# Reading a nanobody interface, mutation by mutation

The target is a rhodanese-related sulfurtransferase from the Burkholderia cepacia complex.

Target sequence: MTDPLTALQRWYASRCNGVWEHAHGIEIANIDNPGWRVKIDGASDGKPLDLHVERDEMDWISIRATDTAFAGYGGPGNLPELLALAADWIKEA

Starting nanobody, numbered sequentially along the chain like the target: QLQLVESGGGLVQPGGSLRLSCEASGFLFRLYIMGWYRQAPGKQRELVAFIDNGGRTNYADSVKGRFTISRDNAKNTVYLQMNSLRPEDTAIYYCATAEPKVRGQPPEFPYWGKGTPVTVSS

Backbone model:
């Protein structure tokens, strides 16, 4: 099983062609909740996903993904989980 | 499925009060910024108020001191208490929500209800 970070990196690199990456890619940022946002634009034929789980005030994820875009949010400790879900999503794209 | 359903609009005389409600589903309501917009005939939509996940509020200058936004996370509901209503408050009022805000960026409200009309006239 490929590490999620490596899988995401490989996917991004494979899409770069001098044009696509000017408008598409992967963003990881902190949110004011506090927490993390993982956004991916520019995929094809991804499987839509609408997943919302709250385990604790600091342990939660909220994901909305279409066939082309993934938007995932989570608490301060949820980055590895978000990356794993994002990597799974790009495997089906 | 994300849903926002407004209620509580109607006809009211100047100086009167109304309380709008917006029931939300399909997302982790407690963790999202909730807001109210309004659109009067022939005008652009404008932000009226918003309330963040920590309970901090923001109001348009035109409604400060008259309107109060609040949220009940147990009921997944946001409210707008509108007091001292004026004819210029006449509009369709929309409940809106924003995804969690990235640090250093303003909130954006991409998700909207269908709206509830408010008419203030004698």
């Amino acid at each position: 099983m490929t590490d999620p970070l490596t899988a995401l990196q490989r996917w991004y690199a494979s899409r770069c062609n001098g044009v696509w990456e000017h408008a598409h890619g992967i963003e990881i940022a902190n949110i004011d909740n506090p927490g993390w946002r993982v956004k991916i634009d520019g995929a094809s034929d991804g499987k839509p996903l609408d997943l919302h789980v709250e385990r604790d005030e600091m342990d939660w994820i909220s994901i909305r993904a279409t066939d082309t875009a993934f938007a995932g949010y989570g608490g301060p400790g949820n980055l590895p989980e978000l990356l794993a879900l994002a990597a799974d999503w790009i495997k089906e794209a | 499925q994300l849903q926002l359903v407004e209620s509580g609009g109607g006809l009211v005389q100047p100086g009167g009060s109304l309380r709008l409600s917006c029931e939300a589903s399909g997302f982790l309501f407690r963790l999202y910024i909730m807001g109210w917009y309004r659109q009067a005939p022939g005008k652009q939509r404008e932000l009226v108020a918003f309330i963040d996940n920590g309970g901090r509020t923001n109001y348009a200058d035109s409604v400060k001191g008259r309107f109060t936004i609040s949220r009940d996370n147990a009921k997944n509901t946001v409210y707008l208490q509108m007091n001292s209503l004026r004819p210029e408050d006449t509009a369709i009022y929309y409940c809106a929500t924003a995804e969690p805000k990235v640090r250093g960026q303003p909130p954006e409200f991409p998700y909207w209800g269908k709206g509830t009309p408010v008419t203030v006239s004698s």

All structures and binding effects here are computed rather than measured.

## CDR1 and CDR2

Step 1. What do the binder mutations L28I and N53H together do to binding?

Prediction: The effect is positive. This variant becomes the reference, the best design so far, on which further mutations are made.

Binder N53 only grazes target N33, whereas H53 rests against target D32 and N33 and hydrogen-bonds to the D32 backbone. Binder I28 keeps the leucine's packing against target H52 and E54 but loses W60 in this model, and binder R103 gains packing against target N30. The histidine's new contacts are a plausible source of the gain, but neither mutation is tested alone.

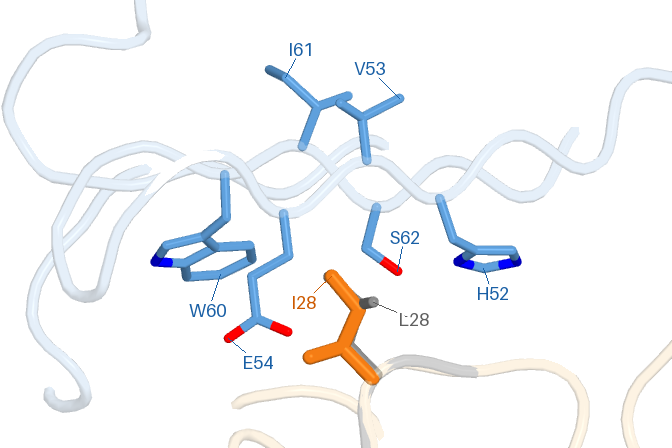
L28I, with the old side chain in gray, the new one in orange, and target residues including H52, E54 and W60 in blue. Throughout, dashed lines are the polar contacts of just the one model drawn; only those that persist from model to model count as bonds in the text.

## CDR1 and CDR3 side chains

Step 2. Is the pair R30V and E99I bad news for binding?

Prediction: Yes, very bad news. The reference stays.

In the reference, binder R30 forms a salt bridge with target E54, lies against E57 and hydrogen-bonds to its backbone. Binder E99 leans on target Y73. The variant cannot be placed reliably, so its contacts are unknown. Valine cannot make a salt bridge, though either mutation could be responsible.

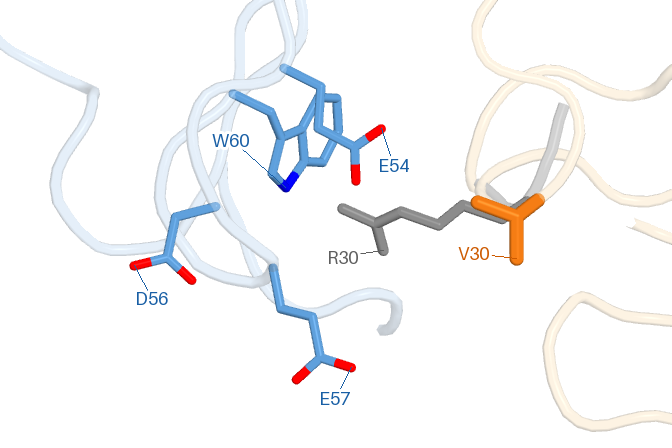
R30V beside target E54, D56, E57 and W60.

Step 3. Does the V102N variant bind more strongly or more weakly?

Prediction: More weakly, so V102 is kept.

Binder V102 sits against target A29 and R37, while asparagine only brushes them. Next door, binder R103 loses both its backbone hydrogen bond and its packing with target N30. A polar amide probably suits the surface of an alanine and an arginine's hydrocarbon stem less well than valine does.

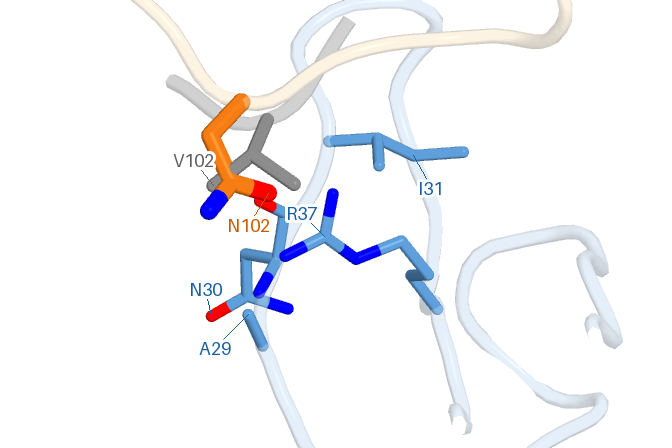
V102N with target A29, N30, I31 and R37.

Step 4. Would I28N with R30F hurt how the binder sticks?

Prediction: Yes, it is expected to hurt. Neither is carried forward.

Binder I28 packs against target H52 and E54, and binder R30 engages target E54 and E57. The variant has no dependable modelled position. It gives up a hydrophobic side chain and a positive charge at once, and both losses may matter.

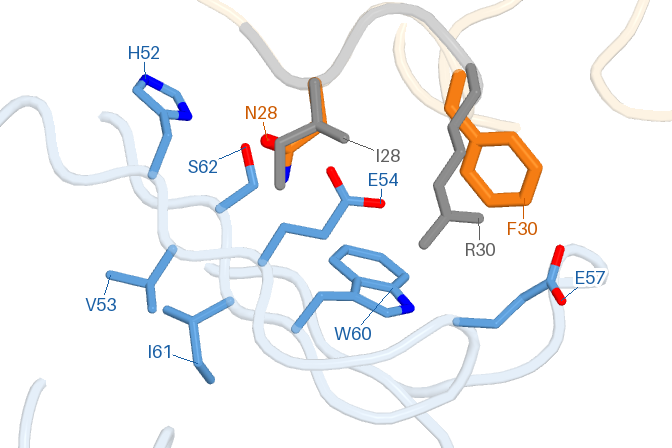
R30F and I28N laid onto the reference's pose, near target H52, E54, E57 and W60.

Step 5. True or false: R30F alone costs the binder some binding.

Prediction: True, a great deal is lost. R30 stays.

Phenylalanine can supply neither the salt bridge to target E54 nor the hydrogen bond to the E57 backbone, so it is probably a poor match for this acidic patch. Its placement is again uncertain, and contacts cannot explain why it fares worse alone than with I28N.

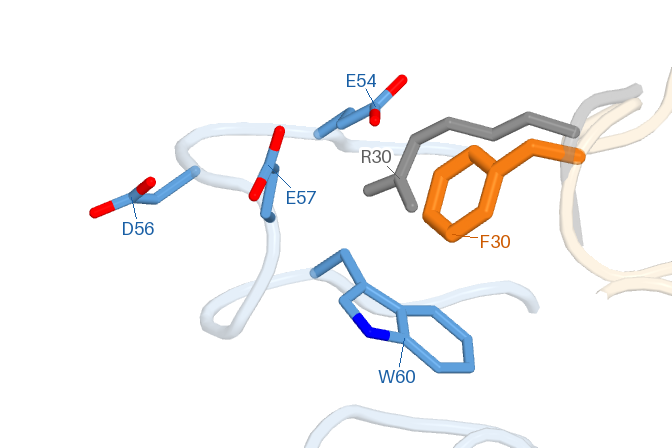
R30F beside target E54, D56, E57 and W60.

Step 6. Is K101R an improvement or a regression over the reference?

Prediction: Neither; it performs on par, and K101 remains.

Both binder residues form a salt bridge and a backbone-to-backbone hydrogen bond with target D32. Arginine adds some packing there, while binder R30 stops packing against target E57. Either positive side chain seems to serve.

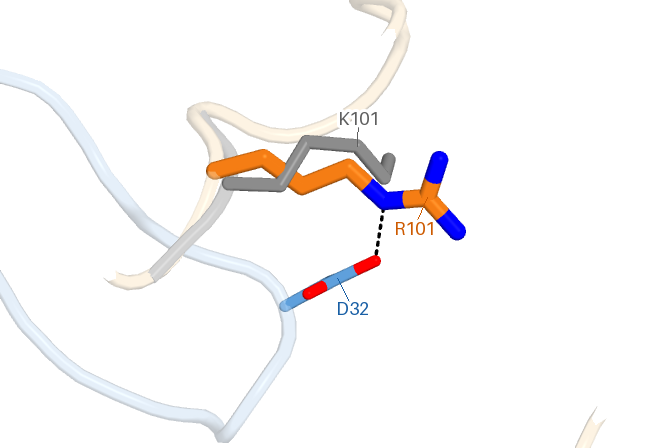
K101R next to target D32.

## CDR1 around target H52

Step 7. What is the effect of I28H on binding?

Prediction: Negative. The reference keeps I28.

The binder's histidine trades isoleucine's packing against target H52 and E54 for a hydrogen bond to E54. Other contacts go too: binder L2 and R30 stop packing against target R64 and E57 respectively, and binder H53 loses its bond to the target D32 backbone. Hydrophobic fit appears to be worth more here than a hydrogen bond.

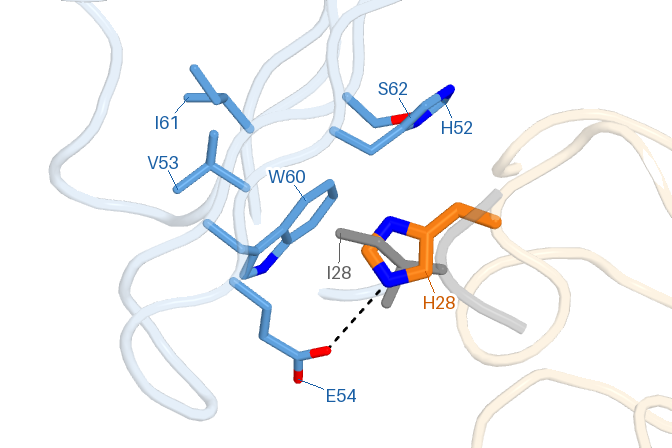
I28H among target residues including H52, E54 and W60.

Step 8. Is G26T bad news for binding?

Prediction: Yes, and by a wide margin. G26 stays.

Binder G26 hydrogen-bonds to target H52 through its backbone. The threonine variant yields no trustworthy arrangement to compare. Glycine allows backbone shapes that a branched residue resists, so the loop may need that freedom.

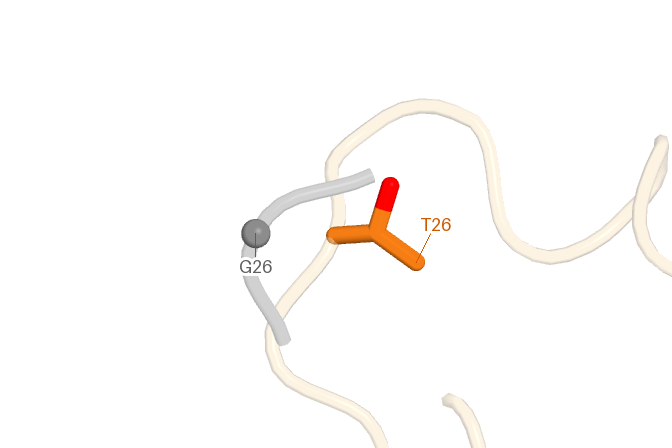
G26T laid onto the reference's pose, with no target residue close enough to draw.

Step 9. Stronger or weaker: which describes binding with F27S?

Prediction: Weaker, so F27 is retained.

Binder F27 hardly meets target H52, and serine only skims H52 and R64. Binder Y32 gains a hydrogen bond to target R64, while binder P100 loses its packing against target N33. Direct contacts explain little; the phenyl ring may instead support the shape of CDR1.

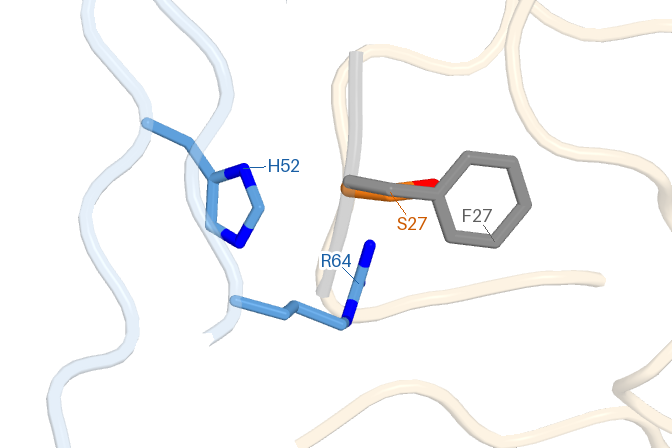
F27S with target H52 and R64.

## CDR3 along target N30 to D32

Step 10. Would R103V hurt the binder's hold on the target?

Prediction: No, it should help. This variant is the new reference.

Binder V103 keeps arginine's backbone-to-backbone hydrogen bond with target N30 and extends its packing from N30 to I31 and D32. Binder K101 also gains packing against target D32. Valine favors an extended backbone, which may help this segment lie along the target's strand.

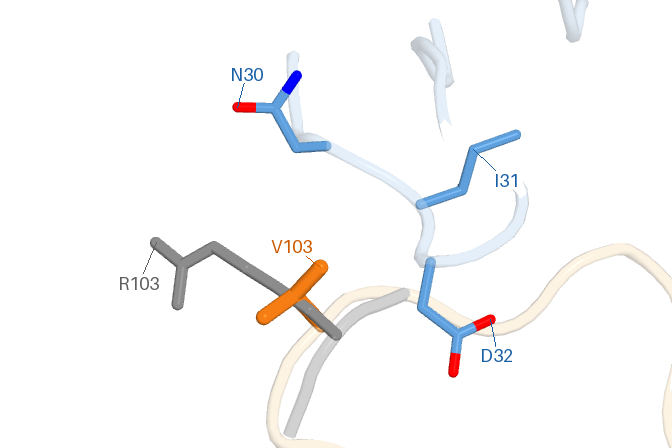
R103V alongside target N30, I31 and D32.

## CDR1 around target E54 and W60

Step 11. True or false: R30A gives up some binding.

Prediction: True, binding is expected to drop. R30 stays.

Alanine makes no lasting contact with the target, so the binder loses arginine's salt bridge to target E54 and its hydrogen bond to the E57 backbone. Since small and bulky replacements both fall behind, the arginine's own polar contacts probably matter.

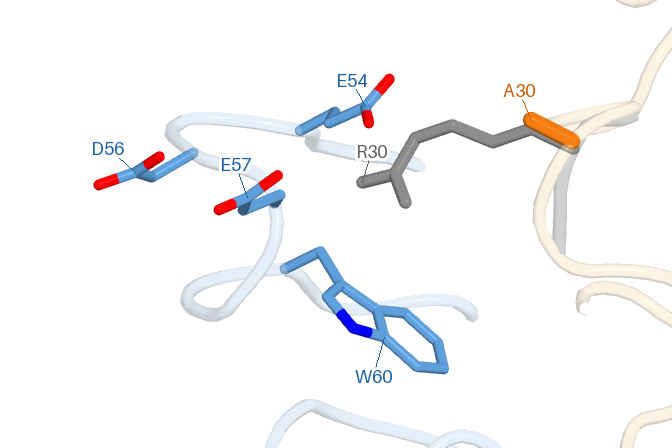
R30A beside target E54, D56, E57 and W60.

Step 12. For binding, is L31V an improvement or a regression?

Prediction: An improvement, and V31 joins the reference.

Both binder residues rest on target W60 and hydrogen-bond through their backbone to target N33. The differences lie elsewhere: binder R30 gains a hydrogen bond to the target D56 backbone, and binder E99 loses one to target Y73. The shorter side chain may let CDR1 settle better against the acidic patch.

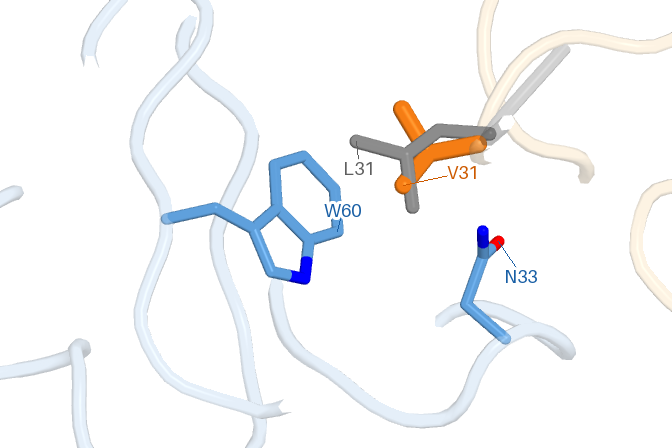
L31V with target N33 and W60.

## Across CDR1 and CDR3

Step 13. What is the effect of G26Y with K101H on binding?

Prediction: Strongly negative. Both are left behind.

Binder Y26 loses glycine's backbone hydrogen bond to target H52. Binder H101 keeps the backbone bond with target D32 but replaces the salt bridge with a hydrogen bond and packing. Binder P100 also slips off target N33. New contacts from binder R56, E99 and Y111 to target D32, Y73 and R64, respectively, apparently do not compensate. Step 8 makes the glycine a suspect, but the two effects cannot be separated.

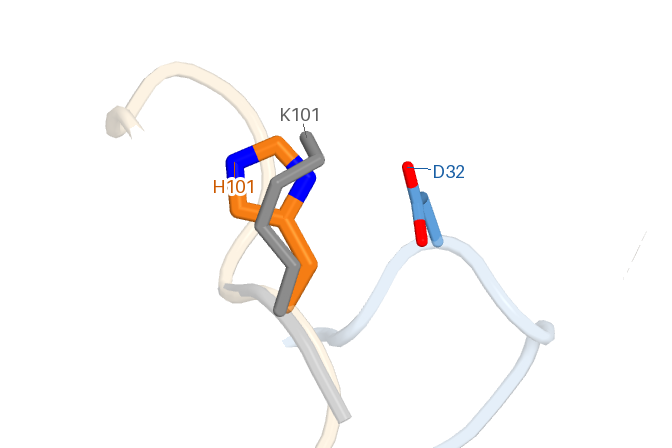
K101H next to target D32.

Step 14. Is P100G bad news for the binder's grip?

Prediction: Yes, the loss is large. P100 stays.

Binder P100 nestles against target I31, N33 and Y73, which glycine scarcely reaches. CDR1 suffers too: binder G26 and R30 lose hydrogen bonds to target H52 and D56, and binder I28 loses the packing it has against target W60 in the current reference. Proline's rigid ring probably both fills this spot and helps seat the whole binder.

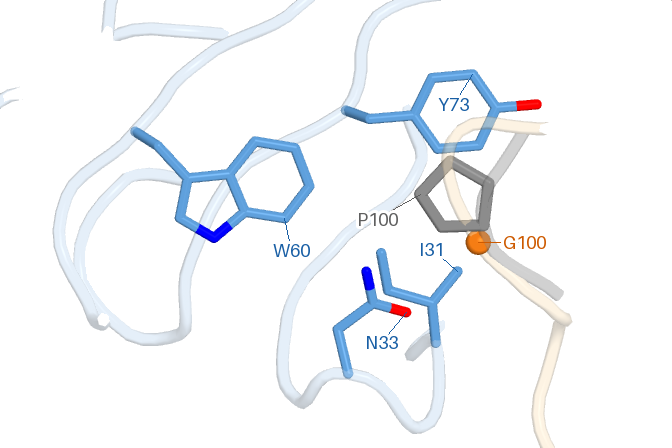
P100G among target I31, N33, W60 and Y73.

Step 15. Is binding stronger or weaker with I28S?

Prediction: Much weaker. The reference is unchanged.

Serine hydrogen-bonds to target H52 but gives up isoleucine's packing against H52, E54 and W60. Binder R30 also loses its packing against target E54 and its bonds to the D56 and E57 backbones. As with histidine, a polar contact seems a poor substitute for hydrophobic packing.

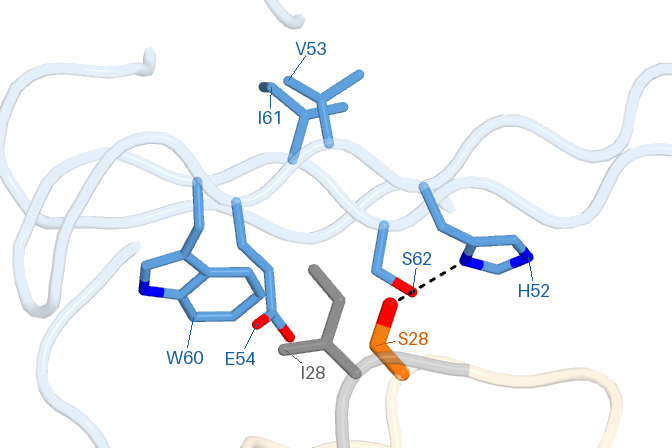
I28S among target residues including H52, E54 and W60.

Step 16. Would P100T hurt how the binder sticks?

Prediction: Yes, it is expected to hurt badly. Proline is kept.

The model finds no convincing placement for this variant, so whether threonine reaches proline's partners, target I31, N33 and Y73, is unknown. Threonine is close to proline in size, which suggests that the ring's shape and backbone restraint matter beyond simple bulk.

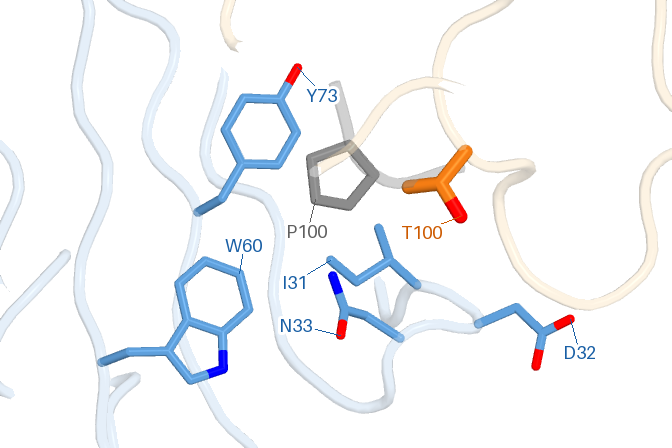
P100T with target I31, D32, N33, W60 and Y73.

Step 17. True or false: V31N costs some binding.

Prediction: True, some is lost, and V31 remains.

Binder N31 preserves valine's backbone bond to target N33 and its contact with W60. Binder E99 regains its bond to target Y73, but binder R30 loses its bonds to the target D56 and E57 backbones, and binder P100 comes off target N33. A nonpolar side chain probably sits better on the tryptophan and steadies its neighbors.

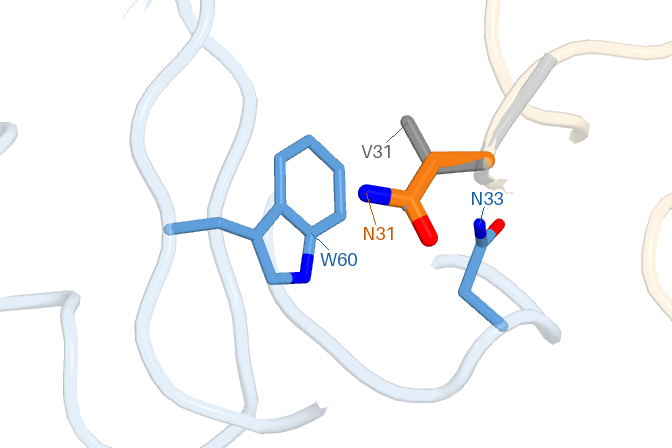
V31N with target N33 and W60.

Step 18. Is F27Y with V103Y an improvement or a regression?

Prediction: A large regression. Neither is adopted.

Binder position 27 only grazes target H52 and R64 with either ring. Binder Y103 keeps the backbone bond and packing with target N30 but loses valine's contacts with I31 and D32. Binder L2 and P100 also lose their packing against target R64 and N33, respectively. Like arginine, tyrosine may fit this strand less snugly than valine, although F27Y could share the blame.

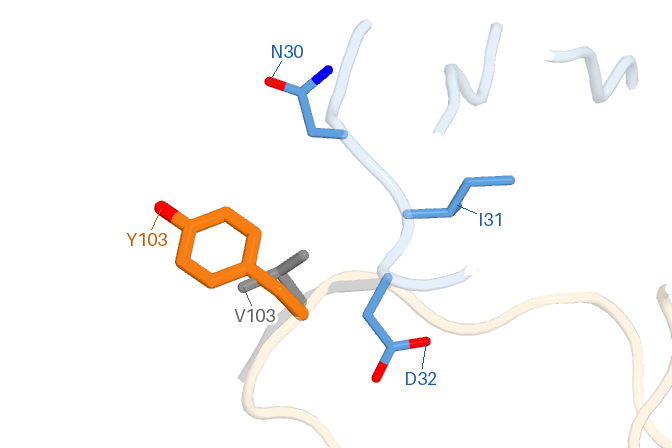
V103Y alongside target N30, I31 and D32.

## The whole interface

The best design in the series is the reference from step 12, carrying L28I, L31V, N53H and R103V. It is predicted to bind far better than the start, with moderate confidence in the modelled interface.

Final sequence: QLQLVESGGGLVQPGGSLRLSCEASGFIFRVYIMGWYRQAPGKQRELVAFIDHGGRTNYADSVKGRFTISRDNAKNTVYLQMNSLRPEDTAIYYCATAEPKVVGQPPEFPYWGKGTPVTVSS

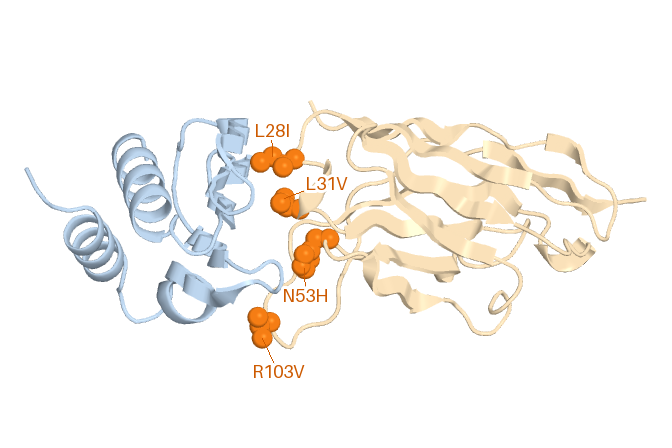
The final complex, with the target in pale blue, the binder in pale orange and the side chains that differ from the start as orange spheres.

So what does this target want from a binder? In CDR1, the predictions favor glycine at 26, bonding to target H52, and phenylalanine at 27 despite its minimal contact. They favor branched hydrophobic residues at 28 and 31, against target H52, E54 and W60, and arginine at 30 for the acidic patch of target E54, D56 and E57. In CDR2, histidine at 53 reaches target D32 and N33, though its benefit is seen only together with L28I.

In CDR3, they favor proline at 100 against target I31, N33 and Y73, and lysine or arginine at 101 for target D32. Compact valines suit 102 and 103, where the binder's backbone pairs with the target's.

The changes to avoid, going by these predictions, are polar side chains at binder positions 28, 31 and 102, an uncharged replacement for R30, serine at 27, and substitutions for G26 or P100.